# Fitting a minibinder to a MurR/RpiR family regulator

This site on a MurR/RpiR family transcriptional regulator from an unclassified Mesorhizobium mixes aliphatic and aromatic side chains with hydroxyls, charges and backbone groups. A binder has to cover the nonpolar surface without leaving buried polar atoms unpaired. All structures here are predictions, and effects on binding are computed from their interfaces, not measured.

Target: MDGASLKGATARLASARRVRVHGVRQFHSLASFLTYCLGMVRSDVALLDEPRLRVAEALSQLEPGDVVIVASCAPYTRSVAEVGRVATANGQSVIAITDSRSSPLVPPAEHAFFIPHASSFTRTAWAHILSFAKRCSTSSPANWAIRR

Starting binder: GGEERTRTARFNFGGYEITIVVTSREDDEGDEDYELTIFLVELDDGDDEPGPVRLVIEADDEDELKEALLEFLLLLFSDD

Folding the sequences together gives this model.
């Protein structure tokens, strides 16, 4: 895990003018989840193609200071691959969530994150949760029930 | 007296049910406190059934809450 990329992406999301999130097919649910969660703590977060914009129209409406999150794994559609490329060409910061470092979502992204393989997700989540809990434990008690 | 507002998001990802609860509470002096509660419940209940993992983070202001949630969400997608 690259700590500089995590810190950089966090800062981008915290300071973004608007955040737009895009995911298609099975990744639409992830995009919706991220949109809702981010919206709990900041304003101006929406799915890229909401309320019923075509992707091309949505991309044309992006403005300076907007941050775009794009999430997809193989197989990639042309549309999904174009989102990051067009947003970056227009001057927006792009955060990619994808399956491999060779994904077409990676080159245009300022920051890229990689979905853990299903068999390693539990191990990865524990490491990150434990590290996160250690950083938070000095200000409040954490109620912690871990089994493994 | 003070008011408490709670927002909840629930999602299945990576073999887990993830529940995020954001609570804000205003005391009588108008100061706001925030609490971020995260539950991870593994969907696989085979021979290794971990109980829920519960993490509670208190924040003194909205910026602390925002940073904690943003960091957690991105950490979900960090590989080894």
């Amino acid at each position: 895990m690259d700590g500089a990329s995590l810190k950089g992406a966090t800062a981008r999301l915290a300071s973004a003018r608007r955040v737009r999130v895009h995911g298609v097919r099975q990744f639409h649910s992830l995009a919706s989840f991220l949109t809702y969660c981010l919206g709990m703590v900041r304003s101006d977060v929406a799915l890229l193609d909401e309320p019923r914009l075509r992707v091309a129209e949505a991309l044309s409406q992006l403005e300076p200071g907007d941050v775009v999150i794009v999430a997809s794994c193989a197989p990639y559609t042309r549309s999904v691959a174009e989102v990051g490329r067009v947003a970056t060409a227009n001057g927006q910061s792009v955060i990619a969530i994808t399956d491999s470092r060779s994904s077409p979502l990676v080159p245009p992204a300022e920051h890229a994150f990689f979905i853990p393989h299903a068999s390693s997700f539990t191990r990865t989540a524990w490491a990150h949760i434990l590290s996160f809990a250690k950083r938070c434990s000095t200000s409040s008690p954490a109620n912690w029930a871990i089994r493994r | 007296g003070g008011e408490e507002r709670t927002r909840t998001a629930r999602f299945n990802f990576g073999g887990y049910e993830i529940t995020i609860v954001v609570t804000s509470r205003e005391d009588d002096e108008g100061d706001e406190d925030y609490e971020l509660t995260i539950f991870l419940v593994e969907l696989d209940d085979g021979d290794d059934e971990p109980g829920p993992v519960r993490l509670v983070i208190e924040a003194d202001d909205e910026d602390e809450l925002k940073e904690a949630l943003l960091e957690f969400l991105l950490l979900l997608f960090s590989d080894d």

The 80-residue binder meets the target with four strands, a helix and a tail. Each mutant is made from the template, the best design so far, which stays in place unless a replacement is named. Edited residues belong to the binder, and the residues they touch belong to the target.

## The helix, tail and loops

The first mutant changes glutamate 67 to glycine and aspartate 79 to threonine. Glu67 grazes Thr10, while Asp79, in the tail, forms a salt bridge with Arg101 and rests on Phe114. The mutant scores below the template. Thr79 touches Phe114 and Pro116 without the salt bridge, and glycine may also loosen the helix.

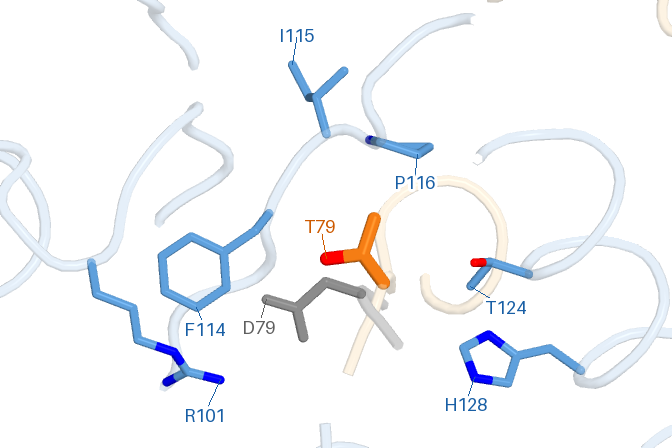
Aspartate 79 to threonine near target Arg101, Phe114 and Pro116, with the old side chain gray, the new one orange and target residues blue. These views use one predicted model apiece and draw its polar contacts as dashes; some don't hold up in repeat predictions, and the text doesn't count them.

Next come proline 52 to tryptophan, at a loop position with no stable contact, and leucine 73 to methionine, where the helix meets Phe33 and Cys37. Predicted binding is about the same. Met73 keeps both partners, and Trp52 lies along Ala145, Ile146 and Arg147, bonding to the last through its backbone. The added contacts bring no evident benefit.

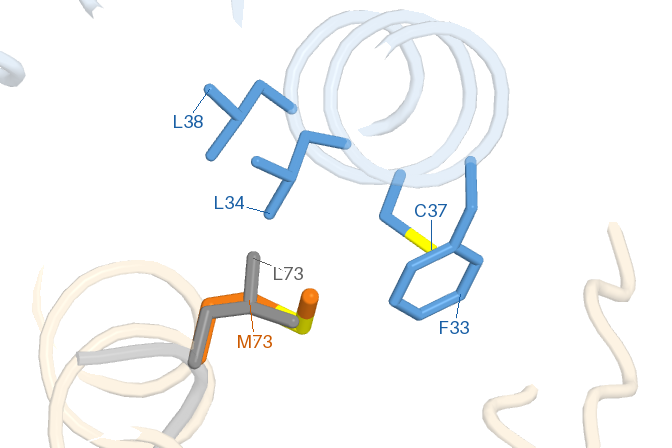
Leucine 73 to methionine beside target Phe33 and Cys37.

Aspartate 48 to tryptophan and glycine 51 to tyrosine alter a loop where Asp48 has no regular partner and Gly51 brushes Arg147. The pair is computed to be unfavorable. Trp48 finds no steady contact and Tyr51 only skims Ile146, so the rings may disturb the loop while burying little.

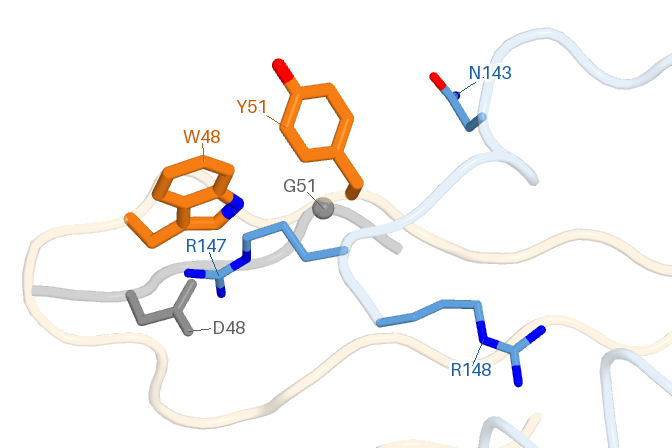
Aspartate 48 to tryptophan and glycine 51 to tyrosine, with target Asn143, Arg147 and Arg148.

## The sheet and its neighboring helix

Tyrosine 16 to histidine, leucine 73 to phenylalanine and aspartate 79 to asparagine come together. Tyr16, on the second strand, touches Phe121 and Thr122; Leu73 meets Phe33 and Cys37; Asp79 pairs with Arg101. By the model, this mutant is far less likely to bind. It has no reliable placement on the target, so contacts cannot explain the loss.

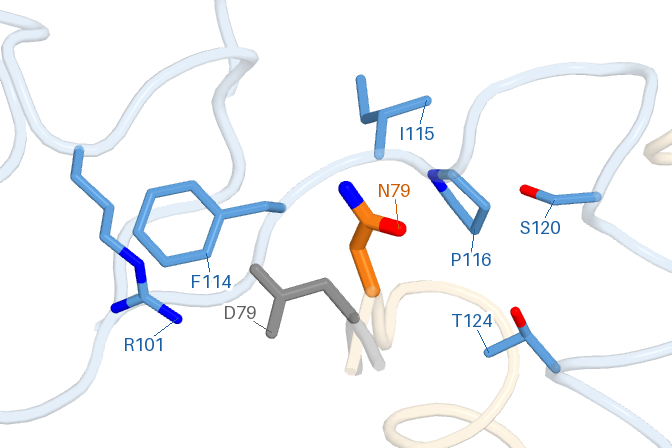
Aspartate 79 to asparagine, with target Arg101 and Phe114.

Tyrosine 16 to threonine revisits the Phe121 and Thr122 patch, alongside valine 53 to lysine, where the fourth strand covers Trp126 and Ile146. The result is a far better predicted binder and becomes the template. Thr16 keeps both partners and hydrogen-bonds to Thr122, while Lys53 only grazes Trp126. Binder Ile18, Leu40 and Glu42 gain contacts with Phe121, Trp126 and Thr122, respectively. The smaller threonine may let the sheet settle closer, though neither edit is tested alone.

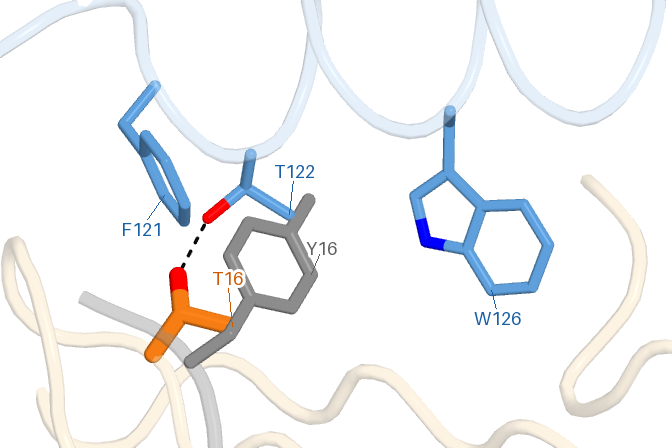
Tyrosine 16 to threonine beside target Phe121, Thr122 and Trp126.

Arginine 54 to glutamate accompanies leucine 74 to asparagine. Arg54 lightly touches Trp126, Arg147 and Arg148, whereas Leu74 sits among Leu6, Ala9, Leu13 and Phe113. This mutant scores far below the template. Glu54 gains a salt bridge and backbone hydrogen bond with Arg147, but Asn74 exchanges its nonpolar contacts for a hydrogen bond to Thr10. Vacating that hydrophobic pocket is the likely cost.

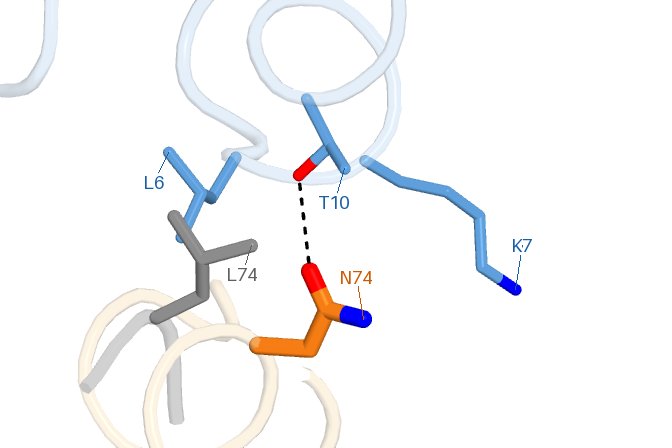
Leucine 74 to asparagine near target Leu6, Lys7 and Thr10, with the old binder overlaid on the new pose.

On the fourth strand, glutamate 58 to threonine and alanine 59 to arginine replace a salt-bridge partner of Arg147 and a marginal neighbor of Asn143. The model makes this a poorer binder. Thr58 bonds to the Asn143 backbone, and Arg59 merely brushes Cys136, Ser140 and Ala142. Losing the charge pair may matter, as may the lost contact of binder Ile57 with Trp144.

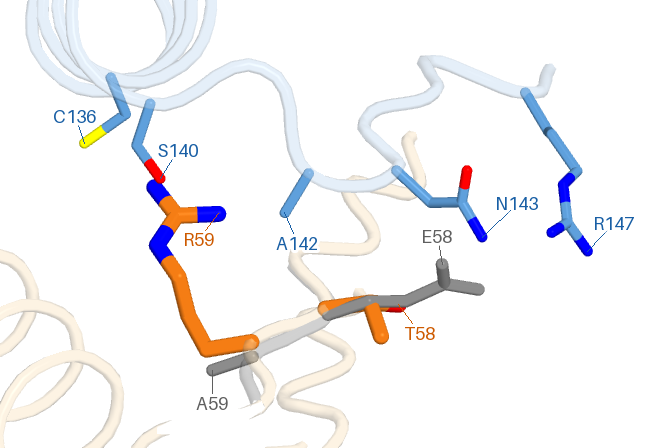
Glutamate 58 to threonine and alanine 59 to arginine, near target Cys136, Asn143 and Arg147.

Another mutant combines arginine 7 to glutamine, phenylalanine 11 to leucine and valine 56 to threonine. On the first strand, Arg7 touches Met40 and bonds to the Gly39 backbone, and Phe11 covers Ser29, Leu30 and Phe33; Val56 leans on Arg147. It scores above the template and replaces it. The new residues retain that packing, and Thr56 adds a backbone hydrogen bond with Arg147. Binder Glu35 gains a salt bridge to Arg147, while binder Ile20 and Ile38 reach Cys37 and Ile129. The sheet seems better seated, but no single edit can take the credit.

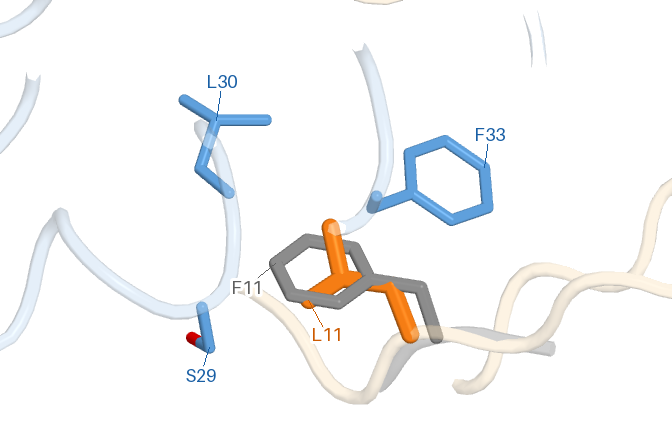
Phenylalanine 11 to leucine against target Ser29, Leu30 and Phe33.

## Around target Phe33 and Cys37

Alanine 9 to glutamate, leucine 70 to isoleucine and leucine 76 to isoleucine span sheet and helix. Ala9 faces Phe33 and Tyr36; Leu70 meets Thr10, Leu13 and Ala14; Leu76 skims a patch including Ala125 and Ile129. The combination is computed to be unfavorable. Glu9 adds Cys37, Ile70 adds Leu38, and Ile76 settles on Ile129. A carboxylate against largely nonpolar surface may outweigh the extra packing.

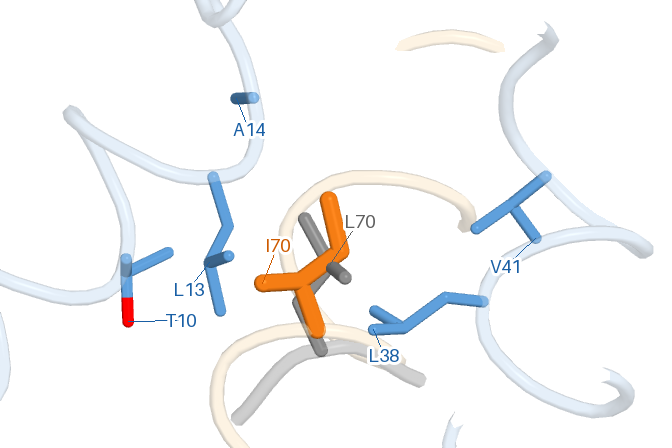
Leucine 70 to isoleucine among target Thr10, Leu13, Ala14 and Leu38.

Threonine 16 to phenylalanine, threonine 56 to tyrosine and leucine 73 to phenylalanine each introduce a ring. Thr16 bonds to Thr122, Thr56 pairs with the Arg147 backbone, and Leu73 now contacts Leu34, Cys37 and Leu38. Predicted binding is far poorer. The model finds no dependable arrangement for the complex, so crowding is only a guess.

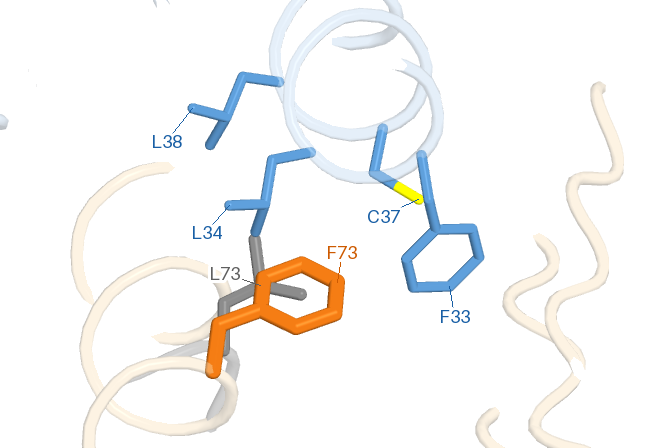
Leucine 73 to phenylalanine, with target Leu34, Cys37 and Leu38.

Alanine 9 to glutamate and leucine 76 to isoleucine return as a pair, at the Phe33 and Tyr36 surface and the loose contact near Ile129. They score far below the template. Glu9 again reaches Cys37, and Ile76 touches Ala125 and Ile129. Burying a charge remains a plausible penalty, although these edits are never separated. The earlier Ile70 appears to have softened their effect.

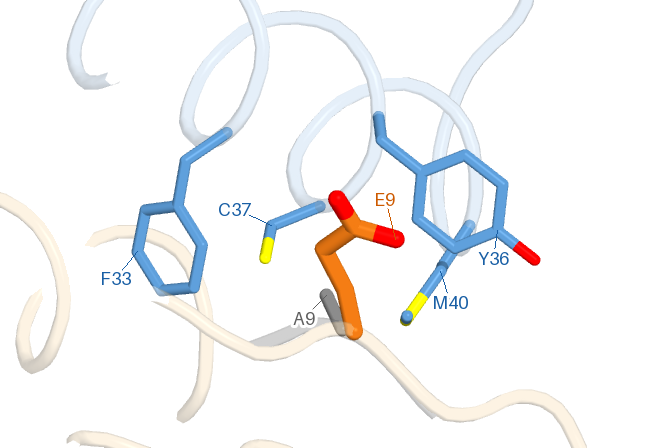
Alanine 9 to glutamate beside target Phe33, Tyr36 and Cys37.

Threonine 16 to tyrosine joins isoleucine 18 to methionine and leucine 70 to tyrosine. Thr16 and Ile18 share Phe121, and Leu70 lies against Thr10, Leu13 and Ala14. Binding becomes far less likely, by the model. Tyr16 touches Thr122 without the hydrogen bond, Met18 moves to Phe33, and Tyr70 bonds to Arg42. Binder Leu11 loses Ser29 and Leu30, and binder Phe13 loses Phe27, suggesting that the added bulk displaces the sheet.

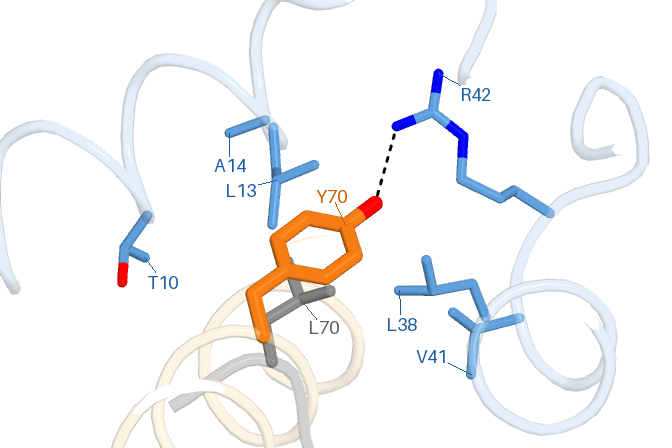
Leucine 70 to tyrosine near target Leu13, Ala14, Leu38 and Arg42.

Isoleucine 20 to valine trims a contact with Phe33 and Cys37, while arginine 54 to glutamate reverses a charge loosely adjoining Trp126, Arg147 and Arg148. The mutant scores about level with the template. Val20 keeps both partners. Glu54 forms a salt bridge with Arg147 as binder Glu35 loses its own, possibly an even exchange.

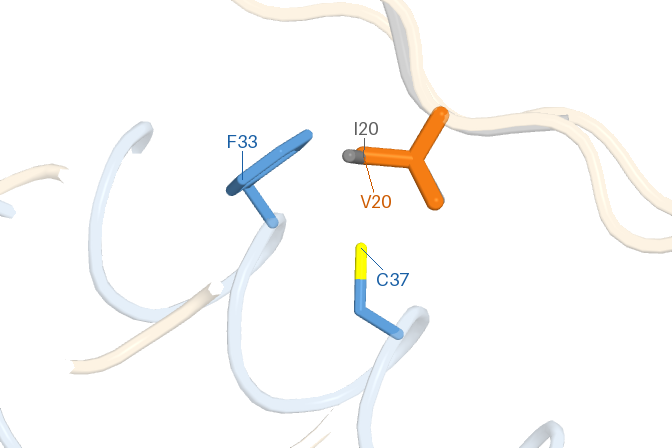
Isoleucine 20 to valine against target Phe33 and Cys37.

## The helix face and adjoining strands

Leucine 11 to valine, isoleucine 38 to threonine and alanine 68 to arginine are made together. Leu11 covers Ser29, Leu30 and Phe33; Ile38 touches Ile129; Ala68 faces Phe132 and Trp144. They are computed to be strongly unfavorable. Val11 no longer reaches Leu30, Thr38 has no lasting contact, and Arg68 meets Cys136 instead. Hydrophobic packing thins at every edited site, which probably explains the drop.

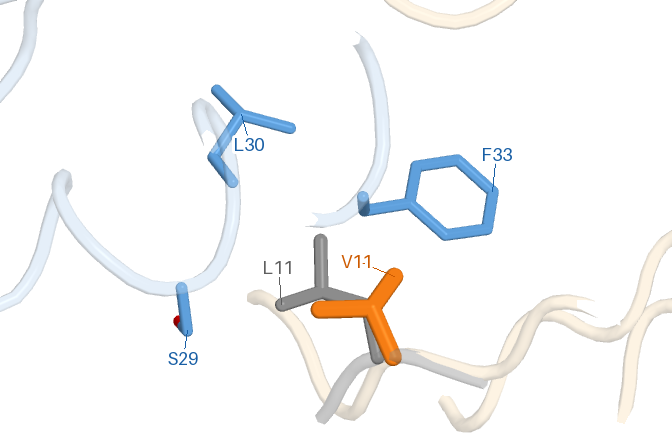
Leucine 11 to valine beside target Ser29, Leu30 and Phe33.

Arginine 54 to glutamate, at the fringe of Trp126 and Arg147, is now paired with glutamate 62 to histidine, at a helix position without a steady partner. Predicted binding hardly changes. His62 reaches Val41, and Glu54 stays peripheral. Glu54 has now been tolerated twice, which points to Asn74 as the main liability in the earlier pairing.

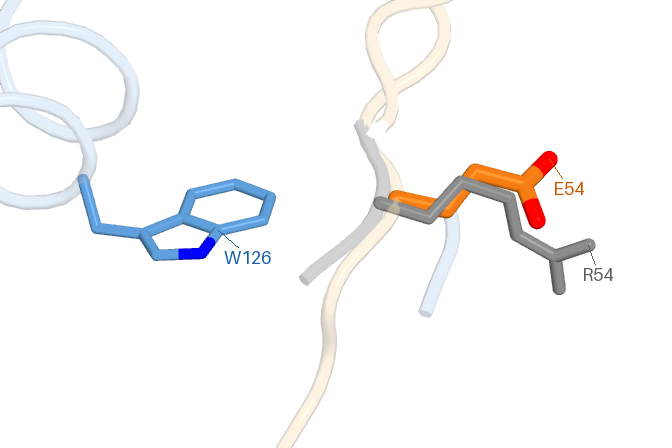
Arginine 54 to glutamate near target Trp126.

Leucine 69 to tryptophan and glutamate 71 to tyrosine both lie on the helix. Leu69 touches Val41, while Glu71 pairs with Lys7 and contacts Leu6, Thr10 and Phe132. This is a poorer predicted binder. Trp69 spreads across Cys37, Met40, Val41 and Phe132, and Tyr71 meets Leu6 and Arg135. Binder Ile20 loses Cys37 and binder Thr56 loses its backbone bond to Arg147, so the rings may push the sheet out of position.

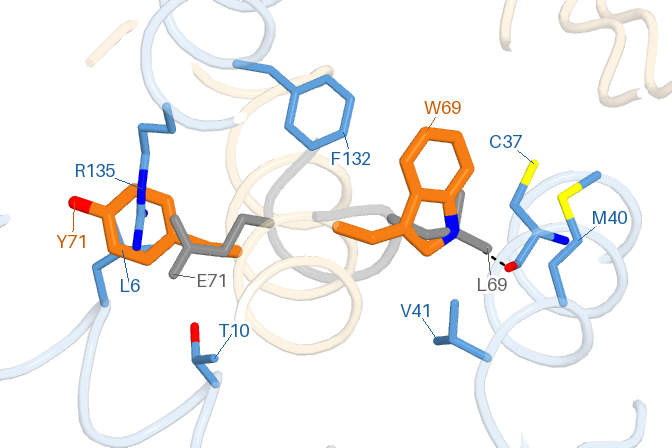
Leucine 69 to tryptophan and glutamate 71 to tyrosine, with target Leu6, Cys37, Val41 and Arg135.

Alanine 9 to methionine, phenylalanine 13 to leucine and leucine 69 to phenylalanine redistribute nonpolar bulk. Ala9 faces Phe33 and Tyr36; Phe13 nests among Phe27, Leu30, Ile115 and Phe121; Leu69 meets Val41. The mutant scores far below the template. Its position on the target is too uncertain to reveal which edit is responsible.

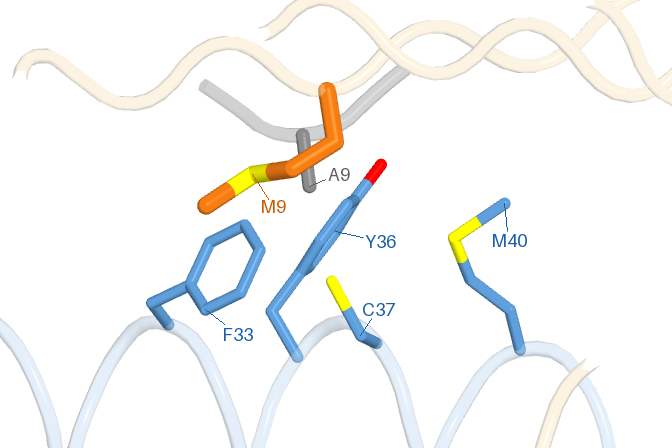
Alanine 9 to methionine, with target Phe33, Tyr36 and Met40.

Leucine 40 to alanine comes with glutamate 71 to arginine and phenylalanine 72 to valine. Leu40 touches Thr122, Ala125, Trp126 and Ile129; Glu71 pairs with Lys7; Phe72 rests on Ile129. The computed effect is roughly neutral. Ala40 retains only Trp126, Arg71 hydrogen-bonds to Thr10, and Val72 contacts Ile129 and Phe132. Neighbors may compensate, as binder Ile38 shifts to Trp126 and binder Leu75 reaches Ile129.

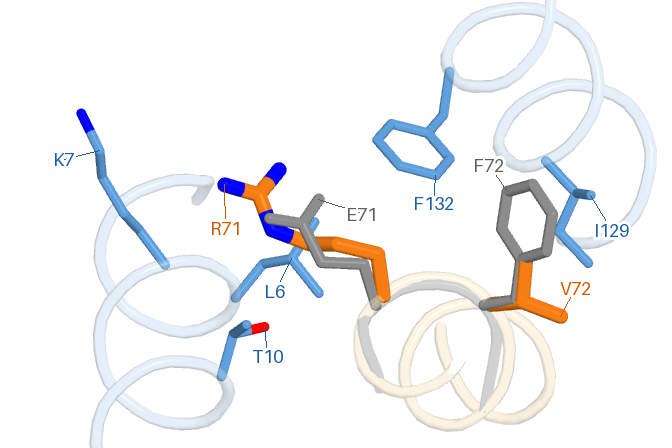
Glutamate 71 to arginine and phenylalanine 72 to valine, near target Lys7, Thr10, Ile129 and Phe132.

## The whole interface

The best design carries arginine 7 to glutamine, phenylalanine 11 to leucine, tyrosine 16 to threonine, valine 53 to lysine and valine 56 to threonine. It is a far better predicted binder than the start, with a confidently modelled interface.

Final binder: GGEERTQTARLNFGGTEITIVVTSREDDEGDEDYELTIFLVELDDGDDEPGPKRLTIEADDEDELKEALLEFLLLLFSDD

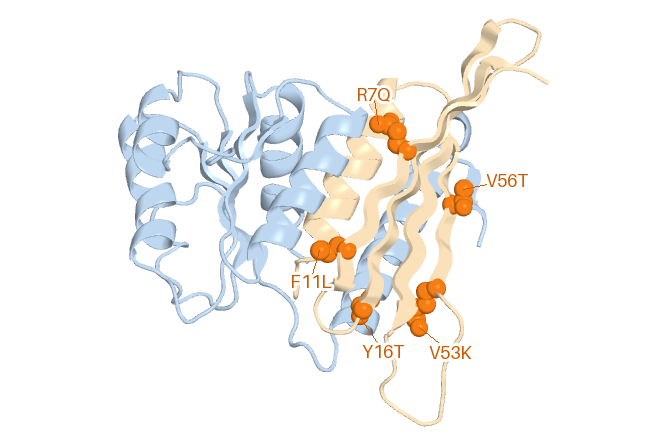
The final complex, with the target pale blue, the binder pale orange and side chains that differ from the start as orange spheres.

The predictions favor a close-fitting, mostly hydrophobic sheet. Binder Ala9, Leu11, Phe13 and Ile20 cover the target surface around Leu30 and Phe33, while binder Ile38, Leu40 and Leu55 cover the area around Trp126 and Ile129. Binder position 16 appears to suit a small hydrogen-bonding residue facing Thr122. On the binder's helix, aliphatic side chains are favored at 69, 70, 73 and especially 74. Polar contacts secure the edges: binder Thr56 and Glu58 pair with the backbone of Arg147 and Ala145, and binder acids at 35, 58 and 79 meet Arg147 or Arg101.

The predictions disfavor mutants with rings at binder positions 16, 69, 70 or 73, larger or charged residues at 9, polar replacements at 38 or 74, or no acid at 58 or 79. Because every mutant combines edits, these preferences are inferences. Overall, they favor modest side chains that keep sheet and helix seated together over large ones that add local contacts.